User: The target is a globin domain-containing protein from Parachela.

Target sequence: MGSKPSKSSSKSKEKNNTKSTADTNNQLPQQAAPAIDPRFPLTARDKFSLVKSWKTFSRNLESAGKEMLLKLFIEHPDMKDLFPKFKAKTPDQLRNDESFEEAALAHITPYDQAVQDSDNVDILLTNLKRVGRQHKTVPGFQESYFERMEKCLVFALQTTLADAYTENMERIYKIWISWTTEKIREGFRE

Starting nanobody, numbered sequentially: QVQLVETGGGLVQAGGSLRLSCVASGGTFIIIKMGWFRQAPGKERDFVAGIRWAQGKTYYQDSVKGRFTISRDNAKNTVYLQMNSLKPEDTAVYYCKAGLFIIGPELEPEQVWGRGTLVTVSS

Here is the predicted structure of the unmutated complex.
């Protein structure tokens, strides 16, 4: 039996002296999602959906990461050259390579951590910007490369979630991924 | 370059507790996993506990389940081992091990060991 996570929750308080006919009196506070830090790119409802969907997606995080990183290498072979251990290996060889699994985990972990930190935007921003800064030391690495990864994550989500990757989930994921990518890029520029 | 530094070892009476810490530092890296191994005199180095950095999944050697708890502080690049109900059989040098992904001139996965910290449990 795992420990229950402690959620930071705050009630939305609306100070509206002129109420419409559709008011908040009909809502139960305990069923409302926690209030959202305004810096976060999703509504409370969409964040809840994101977290649930991500939990399904990341059931086997190693496999998800491998799908993402393999797609990157297939679409952008020049990215593979940044990884000396992988340059001469085929996609089939990489799928079974323990070092590739570690690299794949390294590349999906920032997104997984970002979902876990969705209730603490200060930590979330600090971590995302750190990811960007860390890549400043890689010779030849360009800011635009973070967008390449963005498309590969979408591919991995579509492939893994299949029918659960609905039109609504796609809208949510693209907002969140684009925002996440921009924060990483902001760190790269600092 | 990258180092793991263990602290928190020492002498404790049976039934007592100790908390080990291991900090990863030096260079630029992403932590994939961290864990603890131990080596008693004349024995091989044995796994004790591990944590996958993503999602925080933990693993324990059967002999320490329920007595030891591994945890992490992502912000400090630190893994902890809380050791309760210590027994003389737990006497060993405890080593931290990390699977890291190094972000440097080239992008490389690596395994790194700490220097170890001695835990002695007296009867």
């Amino acid at each position: 039996m795992g420990s229950k996570p402690s959620k930071s929750s705050s009630k939305s308080k609306e100070k509206n002296n002129t109420k419409s006919t559709a008011d908040t009196n009909n809502q139960l506070p305990q069923q409302a999602a926690p209030a959202i830090d305004p810096r976060f790119p999703l509504t409370a409802r969409d964040k809840f959906s994101l977290v649930k969907s991500w939990k399904t997606f990341s059931r086997n995080l190693e496999s998800a990461g491998k799908e993402m990183l393999l797609k990157l290498f297939i679409e952008h072979p020049d990215m593979k050259d940044l990884f000396p251990k992988f340059k001469a290996k085929t996609p089939d060889q990489l799928r079974n390579d323990e070092s590739f699994e570690e690299a794949a985990l390294a590349h999906i972990t920032p997104y997984d951590q970002a979902v876990q930190d969705s209730d603490n935007v200060d930590i979330l921003l600090t971590n995302l910007k750190r990811v960007g800064r860390q890549h400043k030391t890689v010779p030849g690495f360009q800011e635009s490369y973070f967008e390449r990864m963005e498309k590969c994550l979408v591919f991995a989500l579509q492939t893994t979630l299949a029918d659960a990757y609905t039109e609504n989930m796609e809208r949510i994921y693209k907002i969140w991924i684009s925002w996440t990518t921009e924060k990483i890029r902001e760190g790269f520029r600092e | 370059q990258v180092q793991l530094v263990e602290t928190g070892g020492g002498l404790v009476q049976a039934g007592g507790s100790l908390r080990l810490s291991c900090v990863a530092s030096g260079g630029t890296f992403i932590i994939i996993k961290m864990g603890w191994f131990r080596q008693a005199p004349g024995k091989e180095r044995d796994f004790v506990a591990g944590i996958r950095w993503a999602q925080g999944k933990t693993y324990y050697q059967d002999s320490v389940k329920g007595r030891f708890t591994i945890s992490r502080d992502n912000a400090k690049n630190t893994v902890y081992l809380q050791m309760n109900s210590l027994k003389p059989e737990d006497t060993a040098v405890y080593y931290c091990k990390a699977g890291l992904f190094i972000i440097g001139p080239e992008l490389e996965p690596e395994q790194v060991w700490g220097r170890g910290t001695l835990v002695t449990v007296s009867s």

Model: All structures and outcomes here are computed predictions, not measurements, and real binding may differ.

User: Round 1 is I103F, in the binder's CDR3, where I103 rests against target Q134 and H135. Is the binder improved by it?

Model: It appears not; predicted binding is about the same, so the starting design stays. F103 keeps target Q134 but loses H135, while binder L107 picks up target V138. The ring seems tolerated, with gains and losses roughly cancelling.

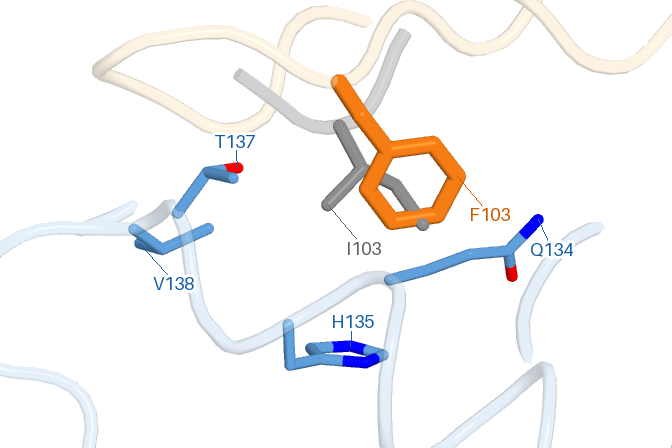
I103F beside target Q134, H135, T137 and V138, with the old side chain gray, the new one orange and target residues blue. The close-ups each come from a single predicted structure, whose polar contacts are dashed; only those that persist from model to model count as bonds in the text.

User: Round 2 is I103Y+P105L. In CDR3, I103 touches target Q134 and H135, and P105 touches target P139. True or false: the pair would cost some predicted binding.

Model: True, a great deal is lost in the prediction. The binder can no longer be placed reliably, so there are no contacts to explain the drop, and neither substitution can be blamed alone.

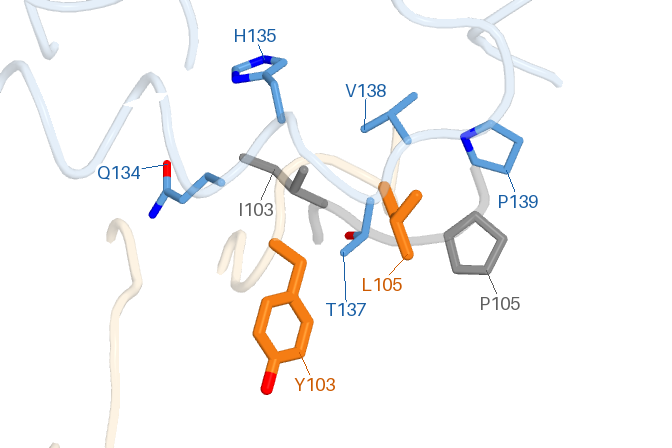
I103Y+P105L with target Q134, H135, T137, V138 and P139.

User: Round 3 is G104Y, at a CDR3 glycine that grazes target T137, V138 and P139. Is it correct to say this variant outperforms the best design so far?

Model: No, it is predicted to underperform. Y104 leans on target T137, but binder I103 loses target H135, and binder L107 loses its backbone hydrogen bond to target L82. The loop may need glycine's small size or flexibility to seat its neighbours.

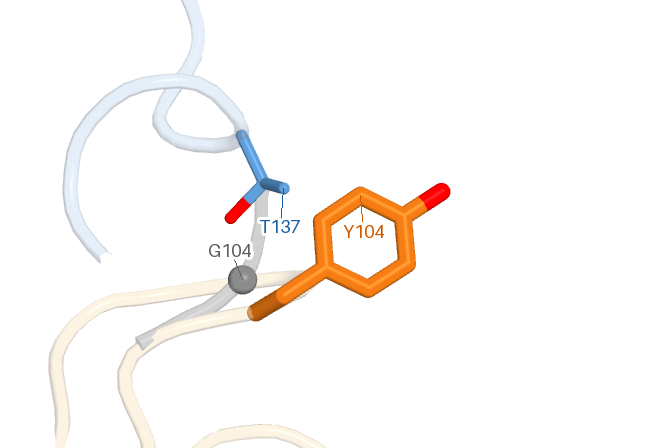
G104Y with target T137.

User: Round 4 is G99T, at a CDR3 position with no lasting target contact. What would you expect?

Model: Expect stronger binding, probably, and G99T is carried forward. T99 now sits against target E102. Binder L107 gains target V138, and binder E108 takes over from P109 against target K85. A compact side chain plausibly fills space that glycine leaves empty beside the target helix.

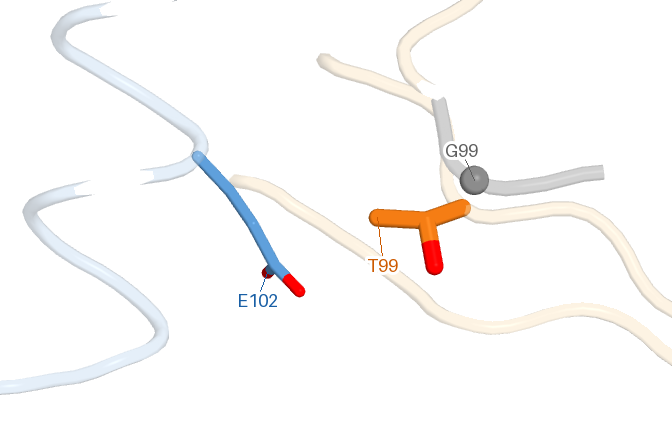
G99T with target E102.

User: Round 5 is T99K, replacing that threonine next to target E102. Does this variant lose predicted affinity?

Model: Yes, modelled affinity falls, so T99 stays. K99 forms a salt bridge with target E102, but the binder shifts and its E106 leaves target P84. Lysine may be too long for this space, and the starting design already pairs that glutamate with binder K33.

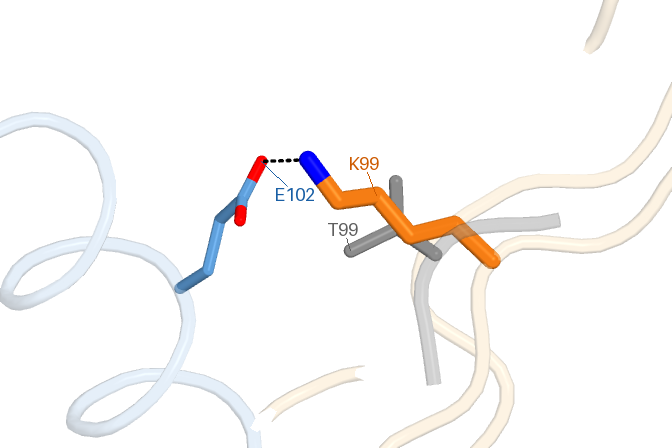
T99K with target E102.

User: Round 6 is F101L. In CDR3, F101 nestles among target F83, A103, A106 and H107. Does leucine improve the binder?

Model: It appears not; predicted binding worsens sharply. L101 only brushes target A106 and Q134, and a new contact between binder L107 and target H107 does not compensate. Leucine is also hydrophobic, so this patch probably needs the ring's reach and flat surface.

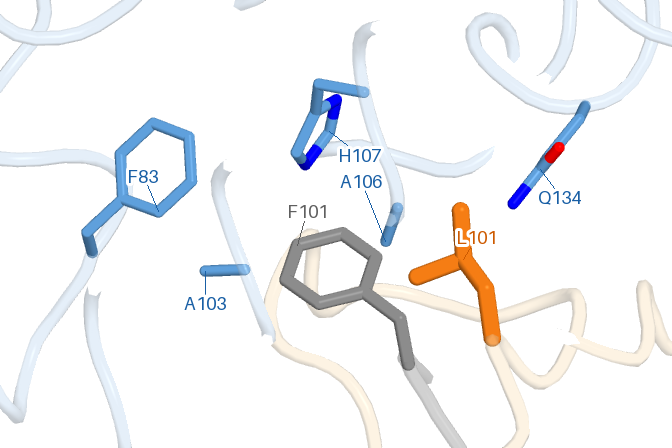
F101L with target F83, A103, A106, H107 and Q134.

User: Round 7 is Q55N+G56A, in CDR2. Q55 hydrogen-bonds to the backbone of target S58 and touches target L61, while G56 has no consistent partner. True or false: this would cost some predicted binding.

Model: True, binding is expected to weaken. Neither new residue holds a target contact, although binder I30 gains target T109. Asparagine is one carbon shorter and may not reach, but its effect cannot be separated from losing the glycine.

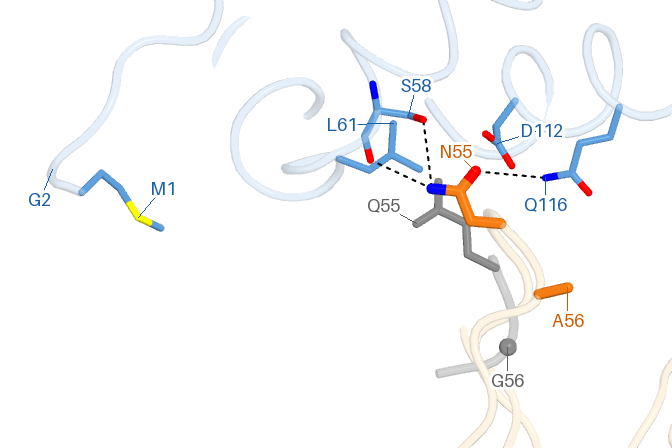
Q55N+G56A with target S58, L61, D112 and Q116.

User: Round 8 is Q55H alone, replacing the same glutamine at target S58 and L61. Is it correct to say it beats the best design so far?

Model: No, it underperforms in the prediction. H55 touches target S58 and hydrogen-bonds to target D112, but the backbone bond and the L61 contact go, and the binder moves. Both rounds at this position suggest that glutamine's long, flexible amide fits better.

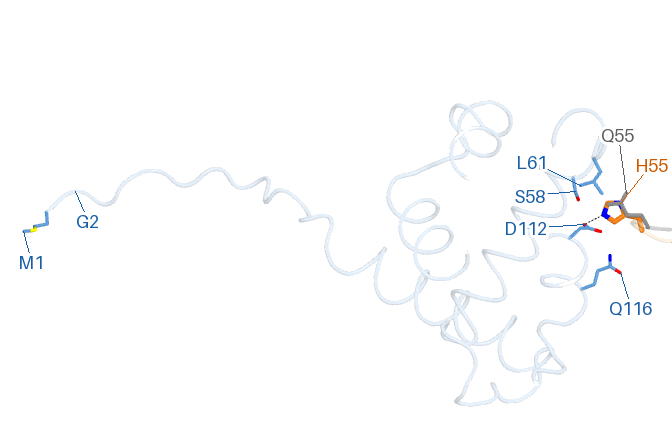
Q55H with target S58, L61, D112 and Q116.

User: Round 9 is T28N+E106Q. T28 in CDR1 lies against target Q134, and E106 in CDR3 against target P84. What would you expect from the pair?

Model: Expect tighter binding, most likely; both join G99T in the best design so far. N28 contacts target R130, Q106 has no stable partner, and binder Q55 loses its bond to the backbone of target S58. These contacts do not explain the gain, and neither substitution can take sole credit.

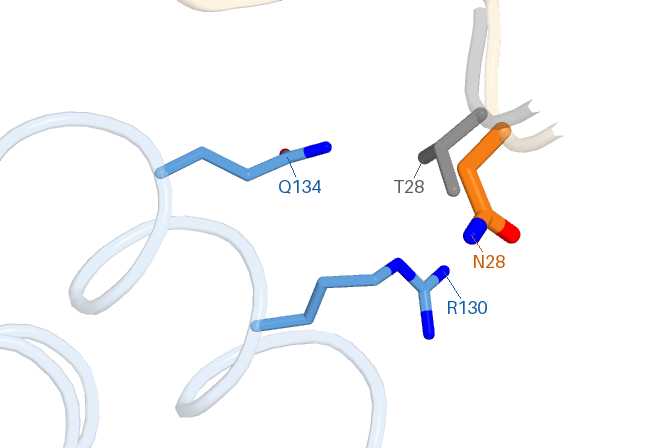
T28N with target R130 and Q134, the previous binder overlaid on the new pose.

User: Round 10 is I103V. Binder I103 now touches target V131, Q134 and H135. Does the variant lose predicted affinity?

Model: Yes, computed affinity drops. V103 keeps target Q134 and adds T137 but gives up V131 and H135. Despite new contacts nearby, binder F101 also loses target A106. Since phenylalanine is tolerated here, valine may simply be too small.

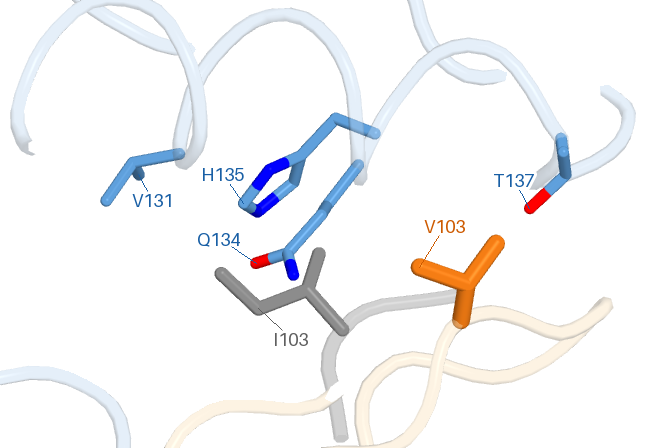
I103V with target V131, Q134, H135 and T137.

User: Round 11 is E108M+P109R, in CDR3. E108 touches target F83, K85 and F86 and hydrogen-bonds to the K85 backbone, while P109 rests on target E102 and A103. Is the binder improved?

Model: It appears not; predicted binding worsens. R109 makes a salt bridge with target E102, but M108 keeps none of the glutamate's contacts. Losing that grip on the target loop may outweigh the new charge pair, though the two effects are not isolated.

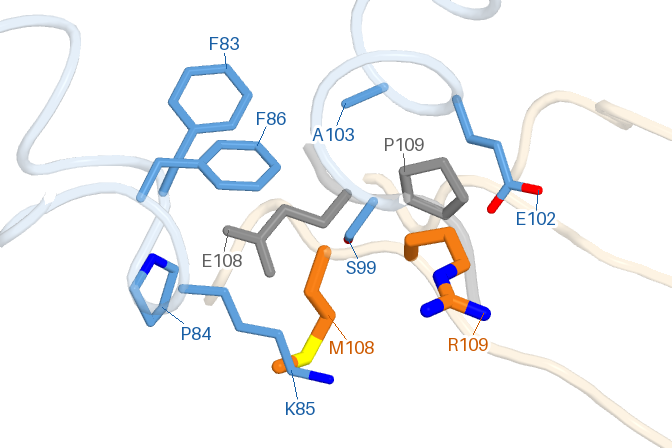
E108M+P109R with target F83, K85, F86, E102 and A103.

User: Round 12 is G104L, at the CDR3 glycine that now skims target Q134, T137 and V138. True or false: it would cost some predicted binding.

Model: True, and the predicted loss is large. L104 meets target T137, but binder I103 loses target H135 and binder I32 loses target L105. Tyrosine here also breaks the H135 contact, which suggests that bulk at this position displaces the loop.

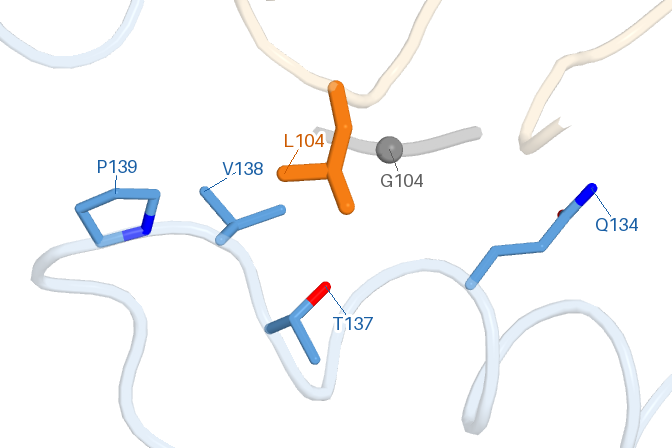
G104L with target Q134, T137, V138 and P139.

User: Round 13 is P109V, at the CDR3 proline lying on target E102 and A103. Is it correct to say this outperforms the best design so far?

Model: Correct; it is predicted to bind better and is kept. V109 touches the same residues, while binder N28 gains a hydrogen bond to the backbone of target Q134, binder N74 gains one to target Q113, and binder R52 reaches target L105. Valine may preserve the compact nonpolar contact while relaxing proline's backbone constraint.

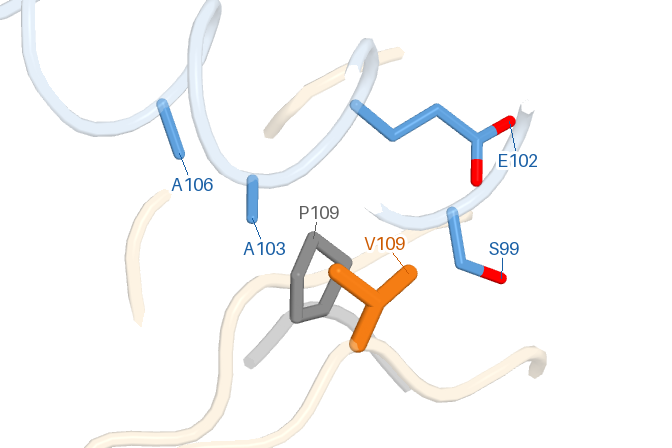
P109V with target S99, E102, A103 and A106.

User: Round 14 is I32V, in CDR1, where I32 currently contacts target E102 and A106. What would you expect?

Model: Expect stronger binding, probably, so I32V is carried forward. V32 keeps both contacts and adds target L105. Binder A54 and Q55 gain contacts with target D112, although binder N74 loses its hydrogen bond. The smaller side chain may let the binder settle closer to the helix.

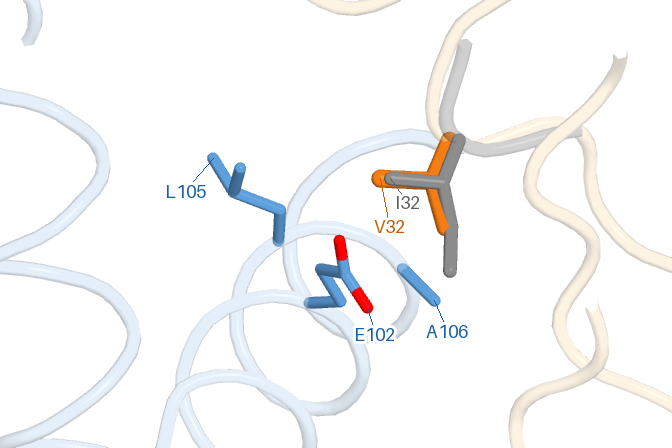
I32V with target E102, L105 and A106.

User: Round 15 is N28T+V109P, restoring two starting residues. Binder N28 touches target Q134, and binder V109 touches target E102 and A103. Does this variant lose predicted affinity?

Model: Yes, modelled affinity falls steeply. The binder shifts, putting T28 on target R130 and P109 on target A103 and A106. Some contacts appear elsewhere, but binder F29 loses its backbone hydrogen bond to target Q134, and binder I30 leaves target A106 and T109. Round 13 suggests the proline contributes, but the share due to N28T is unknown.

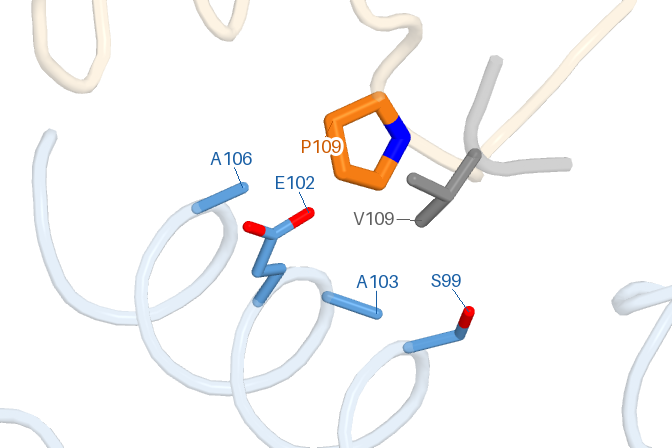
V109P with target S99, E102, A103 and A106.

User: Which design is best overall?

Model: The round 14 design, T28N+I32V+G99T+E106Q+P109V. It is predicted to bind far better than the start, with a confidently modelled interface.

Its sequence: QVQLVETGGGLVQAGGSLRLSCVASGGNFIIVKMGWFRQAPGKERDFVAGIRWAQGKTYYQDSVKGRFTISRDNAKNTVYLQMNSLKPEDTAVYYCKATLFIIGPQLEVEQVWGRGTLVTVSS

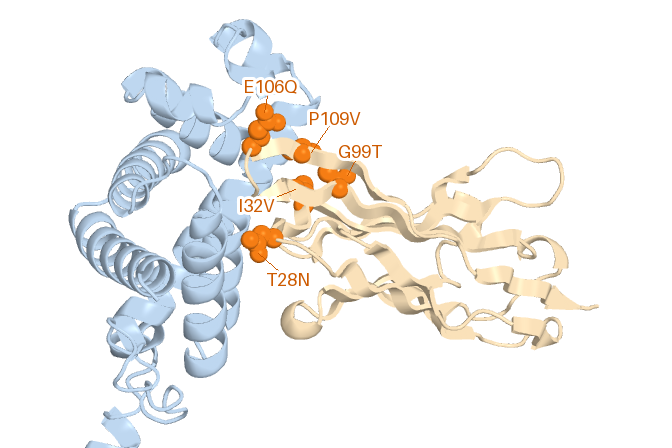
The final complex, with the target pale blue, the binder pale orange and side chains that differ from the start as orange spheres.

User: What does this target want from a binder?

Model: The predictions favor a hydrophobic centre built on CDR3: aromatic F101 among target F83, A103, A106 and H107, a residue as large as I103 against target Q134 and H135, and L107 pairing its backbone with target L82. Compact binder residues V32, T99 and V109 suit the target helix around E102.

Around that centre, they favor polar partners. Binder K33, R52 and E108 form salt bridges with target E102, E62 and K85 respectively, and binder Q55 reaches target S58 and D112. Binder N28 and Q106 are supported as a pair.

They disfavor bulk at binder position 104, smaller side chains at 101 or 103, replacing Q55, and proline at 109. Both variants that add a long positive side chain beside target E102 fare worse, so a new salt bridge alone is no reason to expect stronger binding.